Q: The target is a 2Fe-2S Rieske-type ferredoxin from Methanocella. The site mixes greasy methionine, leucine and aromatic side chains with lysines and exposed backbone, so a binder must cover nonpolar surface without stranding polar groups. Ours is a nanobody, numbered sequentially along the chain.

Target sequence: MVYTKVAKTADIQPGTIKGFVIDGKKIAVANVDGQFFSIEDSCPHQKQPLSQGMMMGNVVMCLYHGYRVDLTTGESLNTANERVKTYPAKVEGDDILIDV

Starting nanobody: QVQLVETGGGLVQAGGSLRLSCVASGGTFIIITVGWFRQAPGKERDFVAGIHIELGNTYYQDSVKGRFTISRDNAKNTVYLQMNSLKPEDTAVYYCKAVIFSDSSRVYGDDVWGRGTLVTVSS

This is the structural model for those sequences.
Amino acid sequence: MVYTKVAKTADIQPGTIKGFVIDGKKIAVANVDGQFFSIEDSCPHQKQPLSQGMMMGNVVMCLYHGYRVDLTTGESLNTANERVKTYPAKVEGDDILIDV
Amino acid sequence: QVQLVETGGGLVQAGGSLRLSCVASGGTFIIITVGWFRQAPGKERDFVAGIHIELGNTYYQDSVKGRFTISRDNAKNTVYLQMNSLKPEDTAVYYCKAVIFSDSSRVYGDDVWGRGTLVTVSS
Repeated sequence: MVYTKVAKTADIQPGTIKGFVIDGKKIAVANVDGQFFSIEDSCPHQKQPLSQGMMMGNVVMCLYHGYRVDLTTGESLNTANERVKTYPAKVEGDDILIDV
Repeated sequence: QVQLVETGGGLVQAGGSLRLSCVASGGTFIIITVGWFRQAPGKERDFVAGIHIELGNTYYQDSVKGRFTISRDNAKNTVYLQMNSLKPEDTAVYYCKAVIFSDSSRVYGDDVWGRGTLVTVSS
């Protein structure tokens, strides 16, 4: 397992979400009340990027079809038993690191 | 740098209407989605309405559905929030937020916030 620096903590303010491409994978990183969470940047239904949606607390809504995903767990709020992959995230100093 | 400016807030009696505008300017960017959020005193900033700029899809918080309408004028880089049948509980600072595409290497979406406009609904 290899942690990769994706951003500084200041680059992702509380209540914001940003998308990245890391090792060919689309990953969304969100700051939920000072904690960082990373998930696959792909809406469960049609693979649209979640980072282009609207973040609402610990939830992001994809505006293509109105899907909501819990950022802390990766679970769909619209479709039972659907989820997006989550990736471990940690902070070292000012750096946000993701285990992809 | 992209800037968002909200206008159209003010004082209105319950049952009245207001139209908010969010104008985007500055730099070169592609706006993907725009949302309206509101923050009442002592409360967290809550989602109100959102629109996908290219597709035109719209989404609303349940408490405003049927009363509020989000719309766009892409030629003016402007998004509107028409607020009808206003209630005292709609009193808040209203913010627009845009998700933009500004860097294709490591960032797909990036959030930009406006400064907010105060809406006060009196009974």

What do the answers rest on?

A: All structures and binding outcomes here are computed, and none has been measured. Each step mutates the nanobody and is compared with the parent, the best design so far.

Q: The first step is G109N in CDR3, where the glycine only grazes target I17, K18, G19 and S51. Characterise the effect on binding.

A: Predicted binding improves greatly, and G109N is carried forward. N109 makes a backbone-to-backbone hydrogen bond with target G19 and also bonds to S51, while binder R106 pairs its backbone with target V21. The asparagine probably helps settle CDR3 along this target strand.

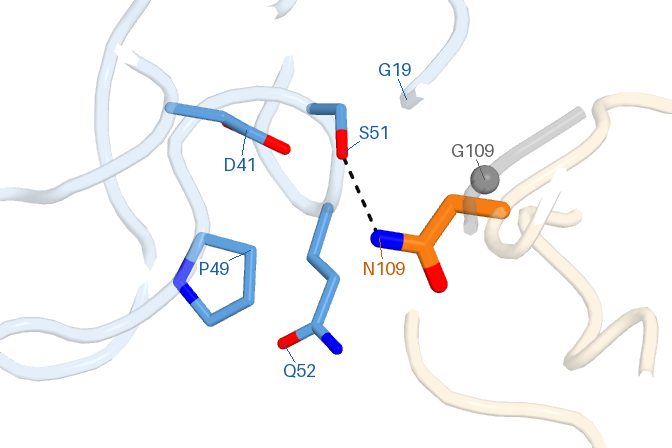
G109N near target G19 and S51, with the old side chain gray, the new one orange and target residues blue. Throughout, dashed lines are the polar contacts of just the one model drawn; the text goes by what most predictions agree on, which may be fewer bonds.

Q: Y59 in CDR2 lies against target M61, L63, H65 and G66 and hydrogen-bonds to the backbone from L63 to G66. Is Y59L predicted to improve on the parent?

A: No, it is a step backward. Leucine still touches target M61 and L63 but loses the hydrogen bonds, presumably for want of tyrosine's reach and hydroxyl.

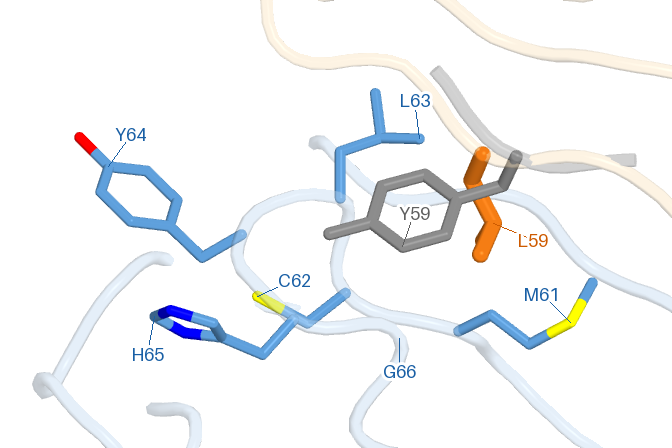
Y59L beside target M61 and L63 through G66.

Q: D111 in CDR3 rests on target T16. Is D111N a tighter or a looser binder?

A: Tighter, by prediction, and it becomes the parent. N111 keeps the T16 contact and adds a hydrogen bond to the backbone of target I17. An amide can donate to a carbonyl where aspartate cannot, which may explain the gain.

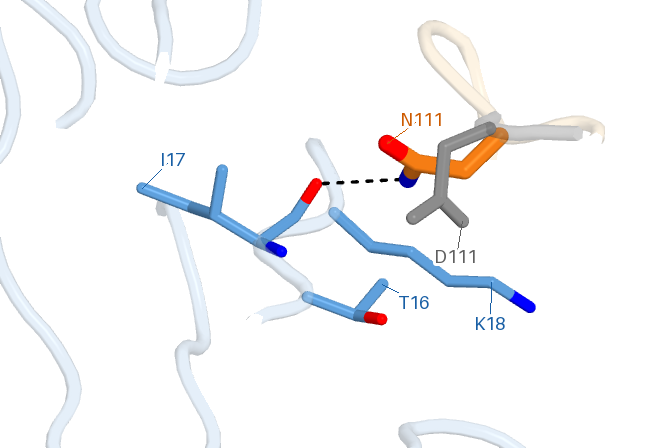
D111N with target T16, I17 and K18.

Q: R106 in CDR3 hydrogen-bonds to the backbone of target K5 and pairs its own backbone with V21. What does R106L do to binding?

A: Predicted binding is essentially unaltered, so the parent stays. Leucine gives up the K5 bond, keeps the V21 pairing and leans on target F20. The arginine side chain seems dispensable.

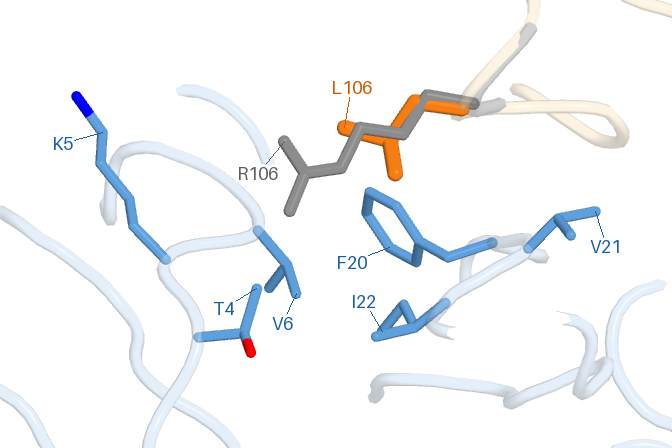
R106L near target K5, F20 and V21.

Q: K97, at the base of CDR3, touches target M54. Is K97W an improvement?

A: No, the prediction is worse. Tryptophan touches target G53 as well as M54, so the contacts do not explain the loss. A rigid ring may simply fit less well than a flexible lysine.

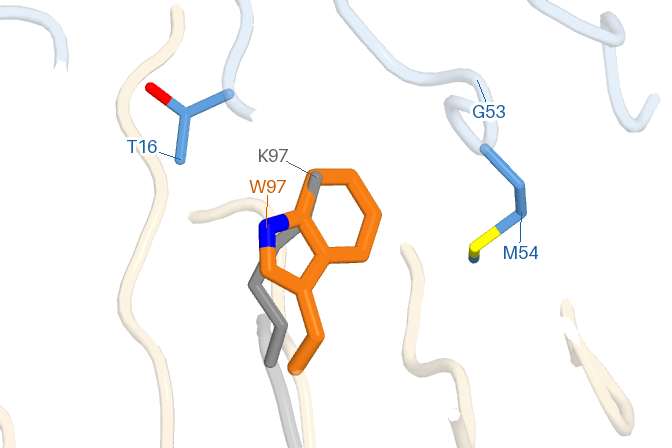
K97W beside target G53 and M54.

Q: I51 in CDR2 has only a glancing contact with target L63. Is I51L tighter or looser?

A: Neither; predicted affinity about matches the parent's, which is retained. Leucine is just as marginal to L63, so the swap probably changes little that the target encounters.

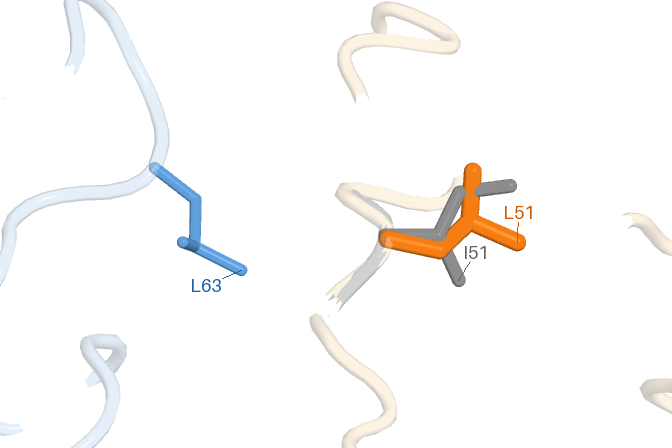
I51L near target L63.

Q: G35S and D110N come together. G35 in CDR1 just brushes target M54, while D110 in CDR3 lies against target K18 and forms a salt bridge with it. Characterise the effect.

A: Predicted binding suffers badly, and no reliable bound arrangement emerges. Serine may crowd M54, and asparagine cannot form the salt bridge, but this pair does not tell us which mutation is responsible.

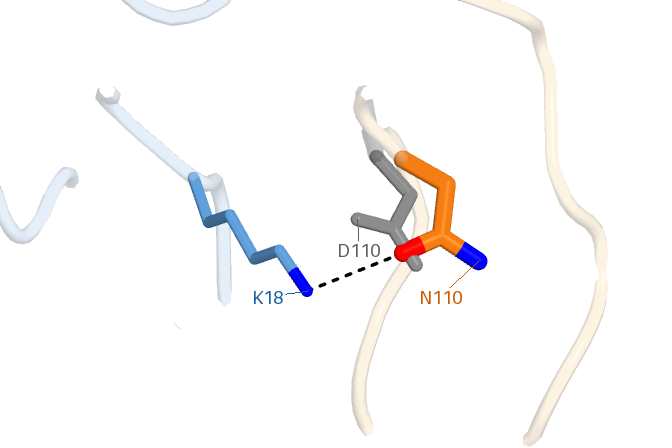
D110N, one of the paired mutations, with target K18.

Q: L55 in CDR2 packs against target Y64, and S105 in CDR3 grazes target V21. Does L55K with S105D improve on the parent?

A: No, the two designs are predicted to be roughly equal, and the parent stays. K55 still lies on Y64, plausibly using its hydrocarbon stem as leucine would. D105 finds no lasting partner on the target.

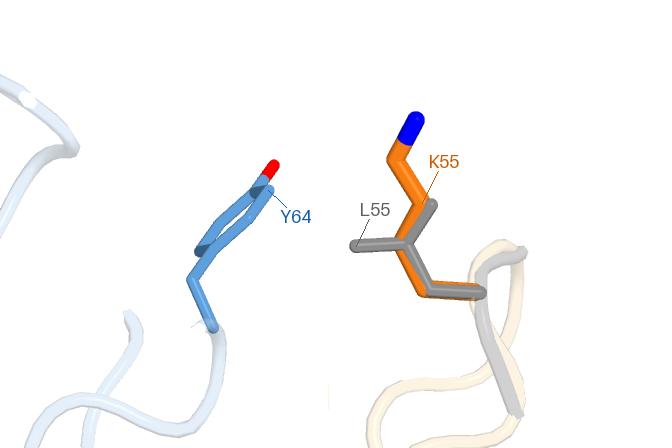
L55K against target Y64.

Q: Binder Y59 still covers target M61, L63, H65 and G66 and bonds to that loop's backbone. Is Y59V tighter or looser?

A: Looser, in the prediction. Valine, like leucine, keeps only the M61 and L63 contacts. Nonpolar packing alone apparently cannot replace the tyrosine.

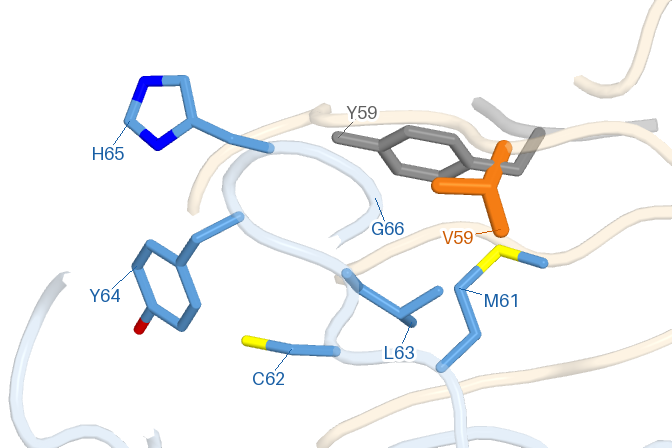
Y59V beside target M61 and L63 through G66.

Q: R106G removes the side chain from the residue that bonds to the target backbone at K5 and V21. How does binding respond?

A: It is predicted to stay about the same, and the parent is kept. Glycine retains the V21 pairing, which needs no side chain. Losing the K5 bond again seems to cost little.

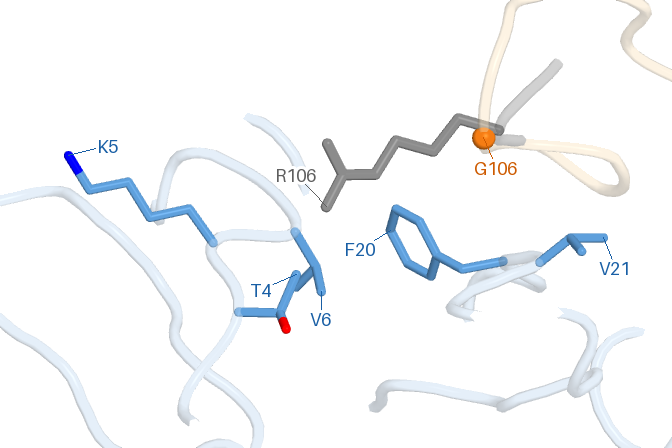
R106G near target K5 and V21.

Q: Y108 in CDR3 pairs its backbone with target G19, packs against G19, F20, V21, K26 and D41, and hydrogen-bonds to D41. Is Y108F an improvement?

A: No, a predicted step backward. Phenylalanine only skims G19 and F20, and binder R106 and V107 lose their holds on the target too. The hydroxyl's bond to D41 probably anchors the ring and, through it, the neighbouring loop.

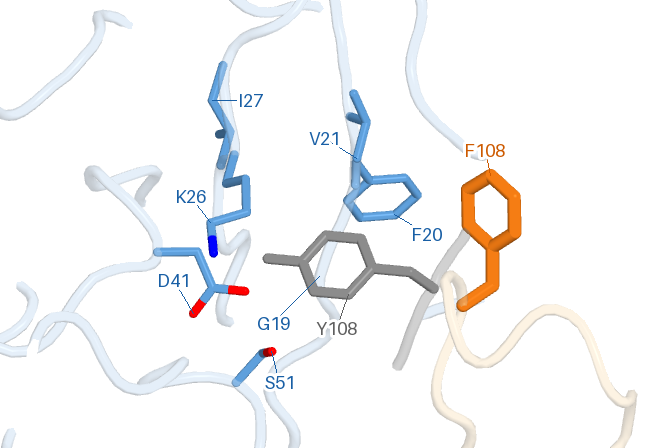
Y108F among target G19, F20, V21, K26 and D41.

Q: Binder L55 sits on target Y64. Is L55D tighter or looser?

A: It is expected to be looser. Aspartate scarcely reaches Y64, and binder N57 loses its bond to the backbone of target L63. A short, charged side chain likely covers the ring poorly, whereas leucine and lysine both offer it hydrocarbon.

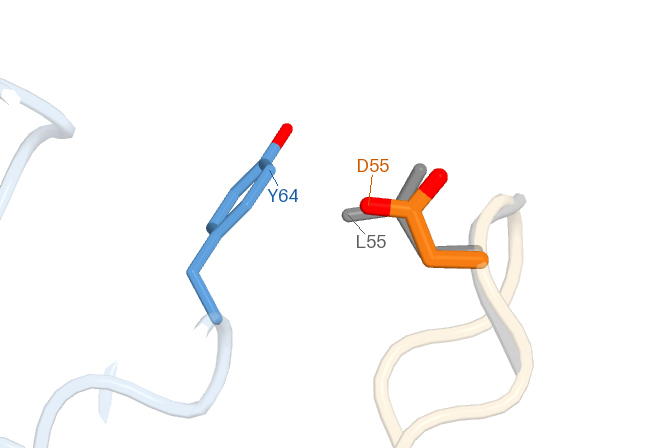
L55D beside target Y64.

Q: Binder N109 bonds to the backbone of target G19 and to S51. Characterise the effect of reverting it with N109G.

A: Predicted binding suffers greatly. Glycine only grazes target K18, and binder R106 and Y108 lose their backbone pairing with target V21 and G19. This supports the inference that the asparagine organises a whole stretch of CDR3.

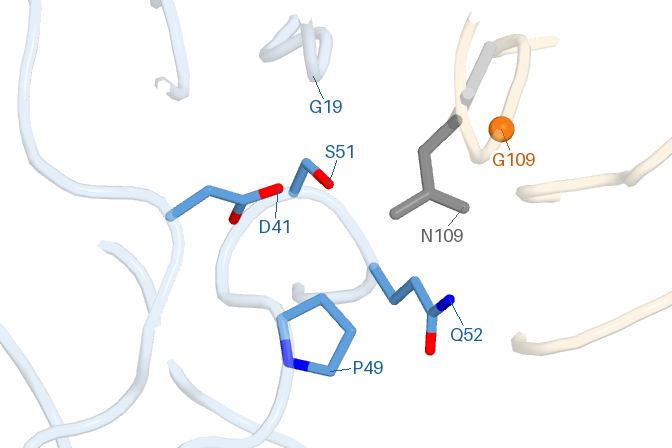
N109G near target G19 and S51.

Q: G50 in CDR2 is only just in contact with target L63. Does G50R improve on the parent?

A: No, it is predicted to be far worse, with no trustworthy docking position. There are no new contacts to interpret, but a long, charged side chain probably cannot fit beside this nonpolar patch.

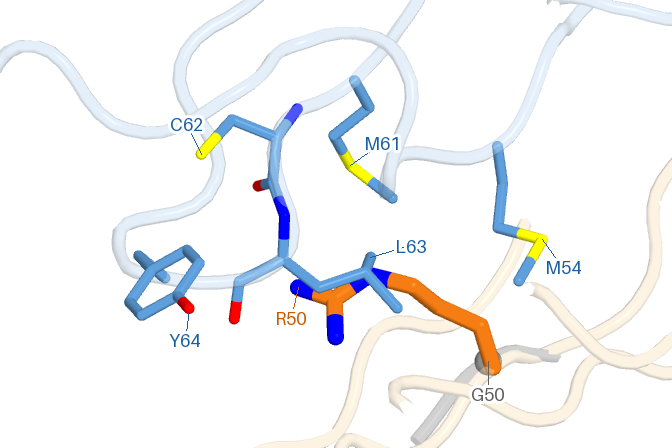
G50R, with the variant laid onto the earlier design's pose, near target M54, M61 and L63.

Q: G35A adds a methyl group where the binder's glycine brushes target M54. Tighter or looser?

A: Much looser, as modelled. Alanine does pack against M54, but binder N109 loses its backbone pairing with target G19. Even a methyl may shift how the nanobody sits. Serine here could have done likewise, so the earlier pair says little about D110N.

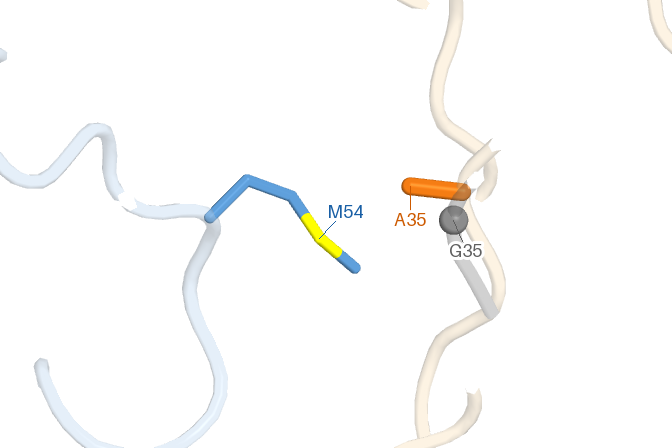
G35A beside target M54.

Q: Binder S105 grazes target V21, and N109 bonds to target G19 and S51. What is the effect of S105K with N109E?

A: Predicted binding suffers heavily. K105 makes no steady contact. E109 bonds to target S51 and Q52 but loses G19, as does binder Y108, and binder D110 and N111 lose packing on target K18 and T16. The longer glutamate may pull the loop out of register, though neither mutation is isolated.

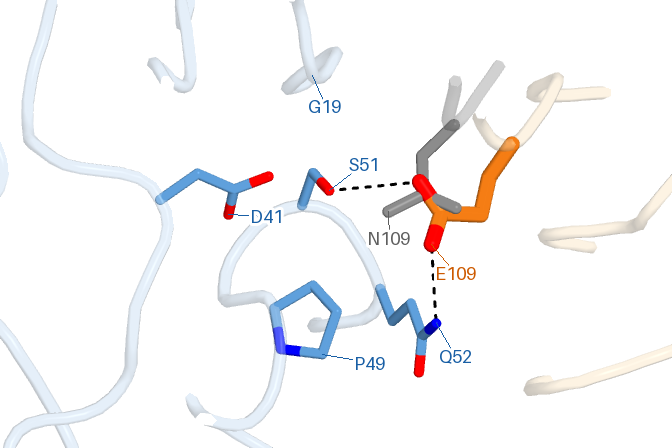
N109E near target G19, S51 and Q52.

Q: Binder Y59 packs across target M61, L63, H65 and G66 and bonds to the backbone there. Is Y59S an improvement?

A: No, predicted binding is weaker. Serine touches only M61, and its hydroxyl makes none of those bonds. Taken with leucine and valine, this suggests the position needs a large ring that carries a hydroxyl out to the loop.

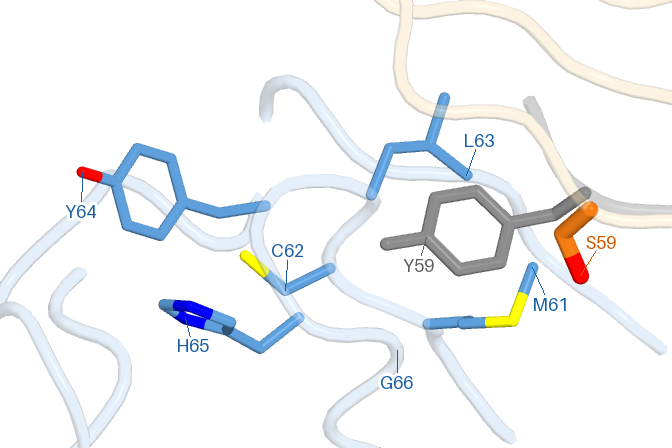
Y59S beside target M61 and L63 through G66.

Q: F29 in CDR1 has no consistent target contact, and V107 in CDR3 rests on target F20. Is F29S with V107S tighter or looser?

A: Tighter, by prediction, and both mutations are carried forward. S107 keeps the F20 contact and adds a hydrogen bond to the backbone of target G19, while binder N109 trades its backbone pairing with G19 for another hydrogen bond to that backbone. S29 stays clear of the target. The S107 bond is a plausible cause, but the two mutations are not separated.

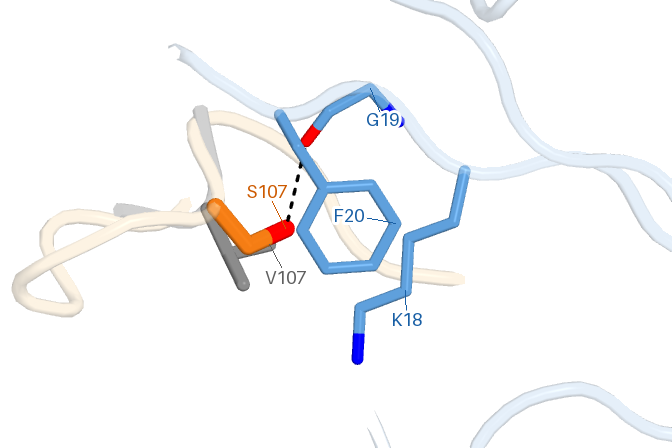
V107S with target K18, G19 and F20.

Q: Binder R106 still bonds to the target backbone at K5 and V21. Characterise the effect of R106N.

A: Predicted binding is about unaltered, and the parent stays. Asparagine touches target F20 and makes neither bond, so even the V21 pairing appears optional in this parent.

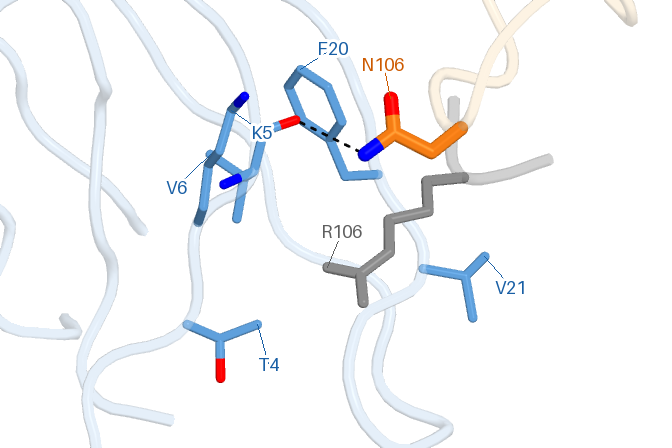
R106N near target K5, F20 and V21.

Q: Which design is best overall?

A: The one carrying F29S, V107S, G109N and D111N. It is predicted to bind far better than the start, and its interface is modelled with confidence.

Final nanobody: QVQLVETGGGLVQAGGSLRLSCVASGGTSIIITVGWFRQAPGKERDFVAGIHIELGNTYYQDSVKGRFTISRDNAKNTVYLQMNSLKPEDTAVYYCKAVIFSDSSRSYNDNVWGRGTLVTVSS

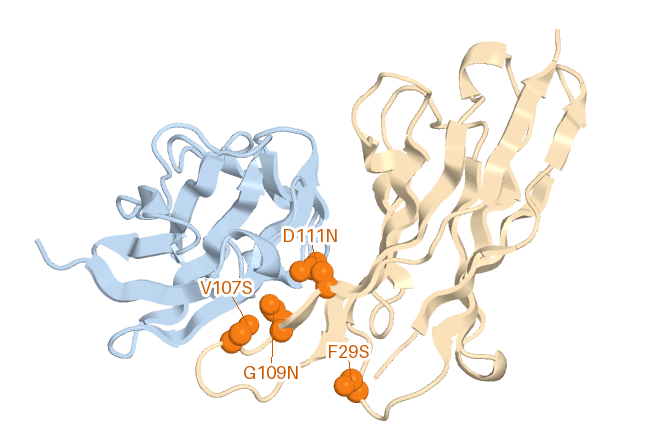
The whole final complex, with the target pale blue, the binder pale orange and the side chains that differ from the start as orange spheres.

Q: What does this target want from a binder?

A: The predictions favor a CDR3 that lies along the target strand from T16 to V21 and meets its backbone with small polar side chains. Binder N109 has the strongest support, bonding to target G19 and S51. N111 reaches target I17, and S107, seen only alongside F29S, reaches G19. Binder Y108 needs its hydroxyl, apparently for target D41. The salt bridge from binder D110 to target K18 persists, though its value is not isolated.

In CDR2, the predictions favor tyrosine at 59 against the target loop from M61 to G66, and a side chain at 55 with enough hydrocarbon to cover target Y64. Binder F37 and F47 cover the target's methionine patch, and I32, T33 and V99 meet target Q52, although none of these is varied.

Binder position 106 tolerates very different residues, and 51 accepts leucine. Glycine is favored at 35 and 50, where the larger residues tried fare badly. The predictions also argue against tryptophan at 97, aspartate at 55, glycine at 109 and replacing either tyrosine, Y59 or Y108.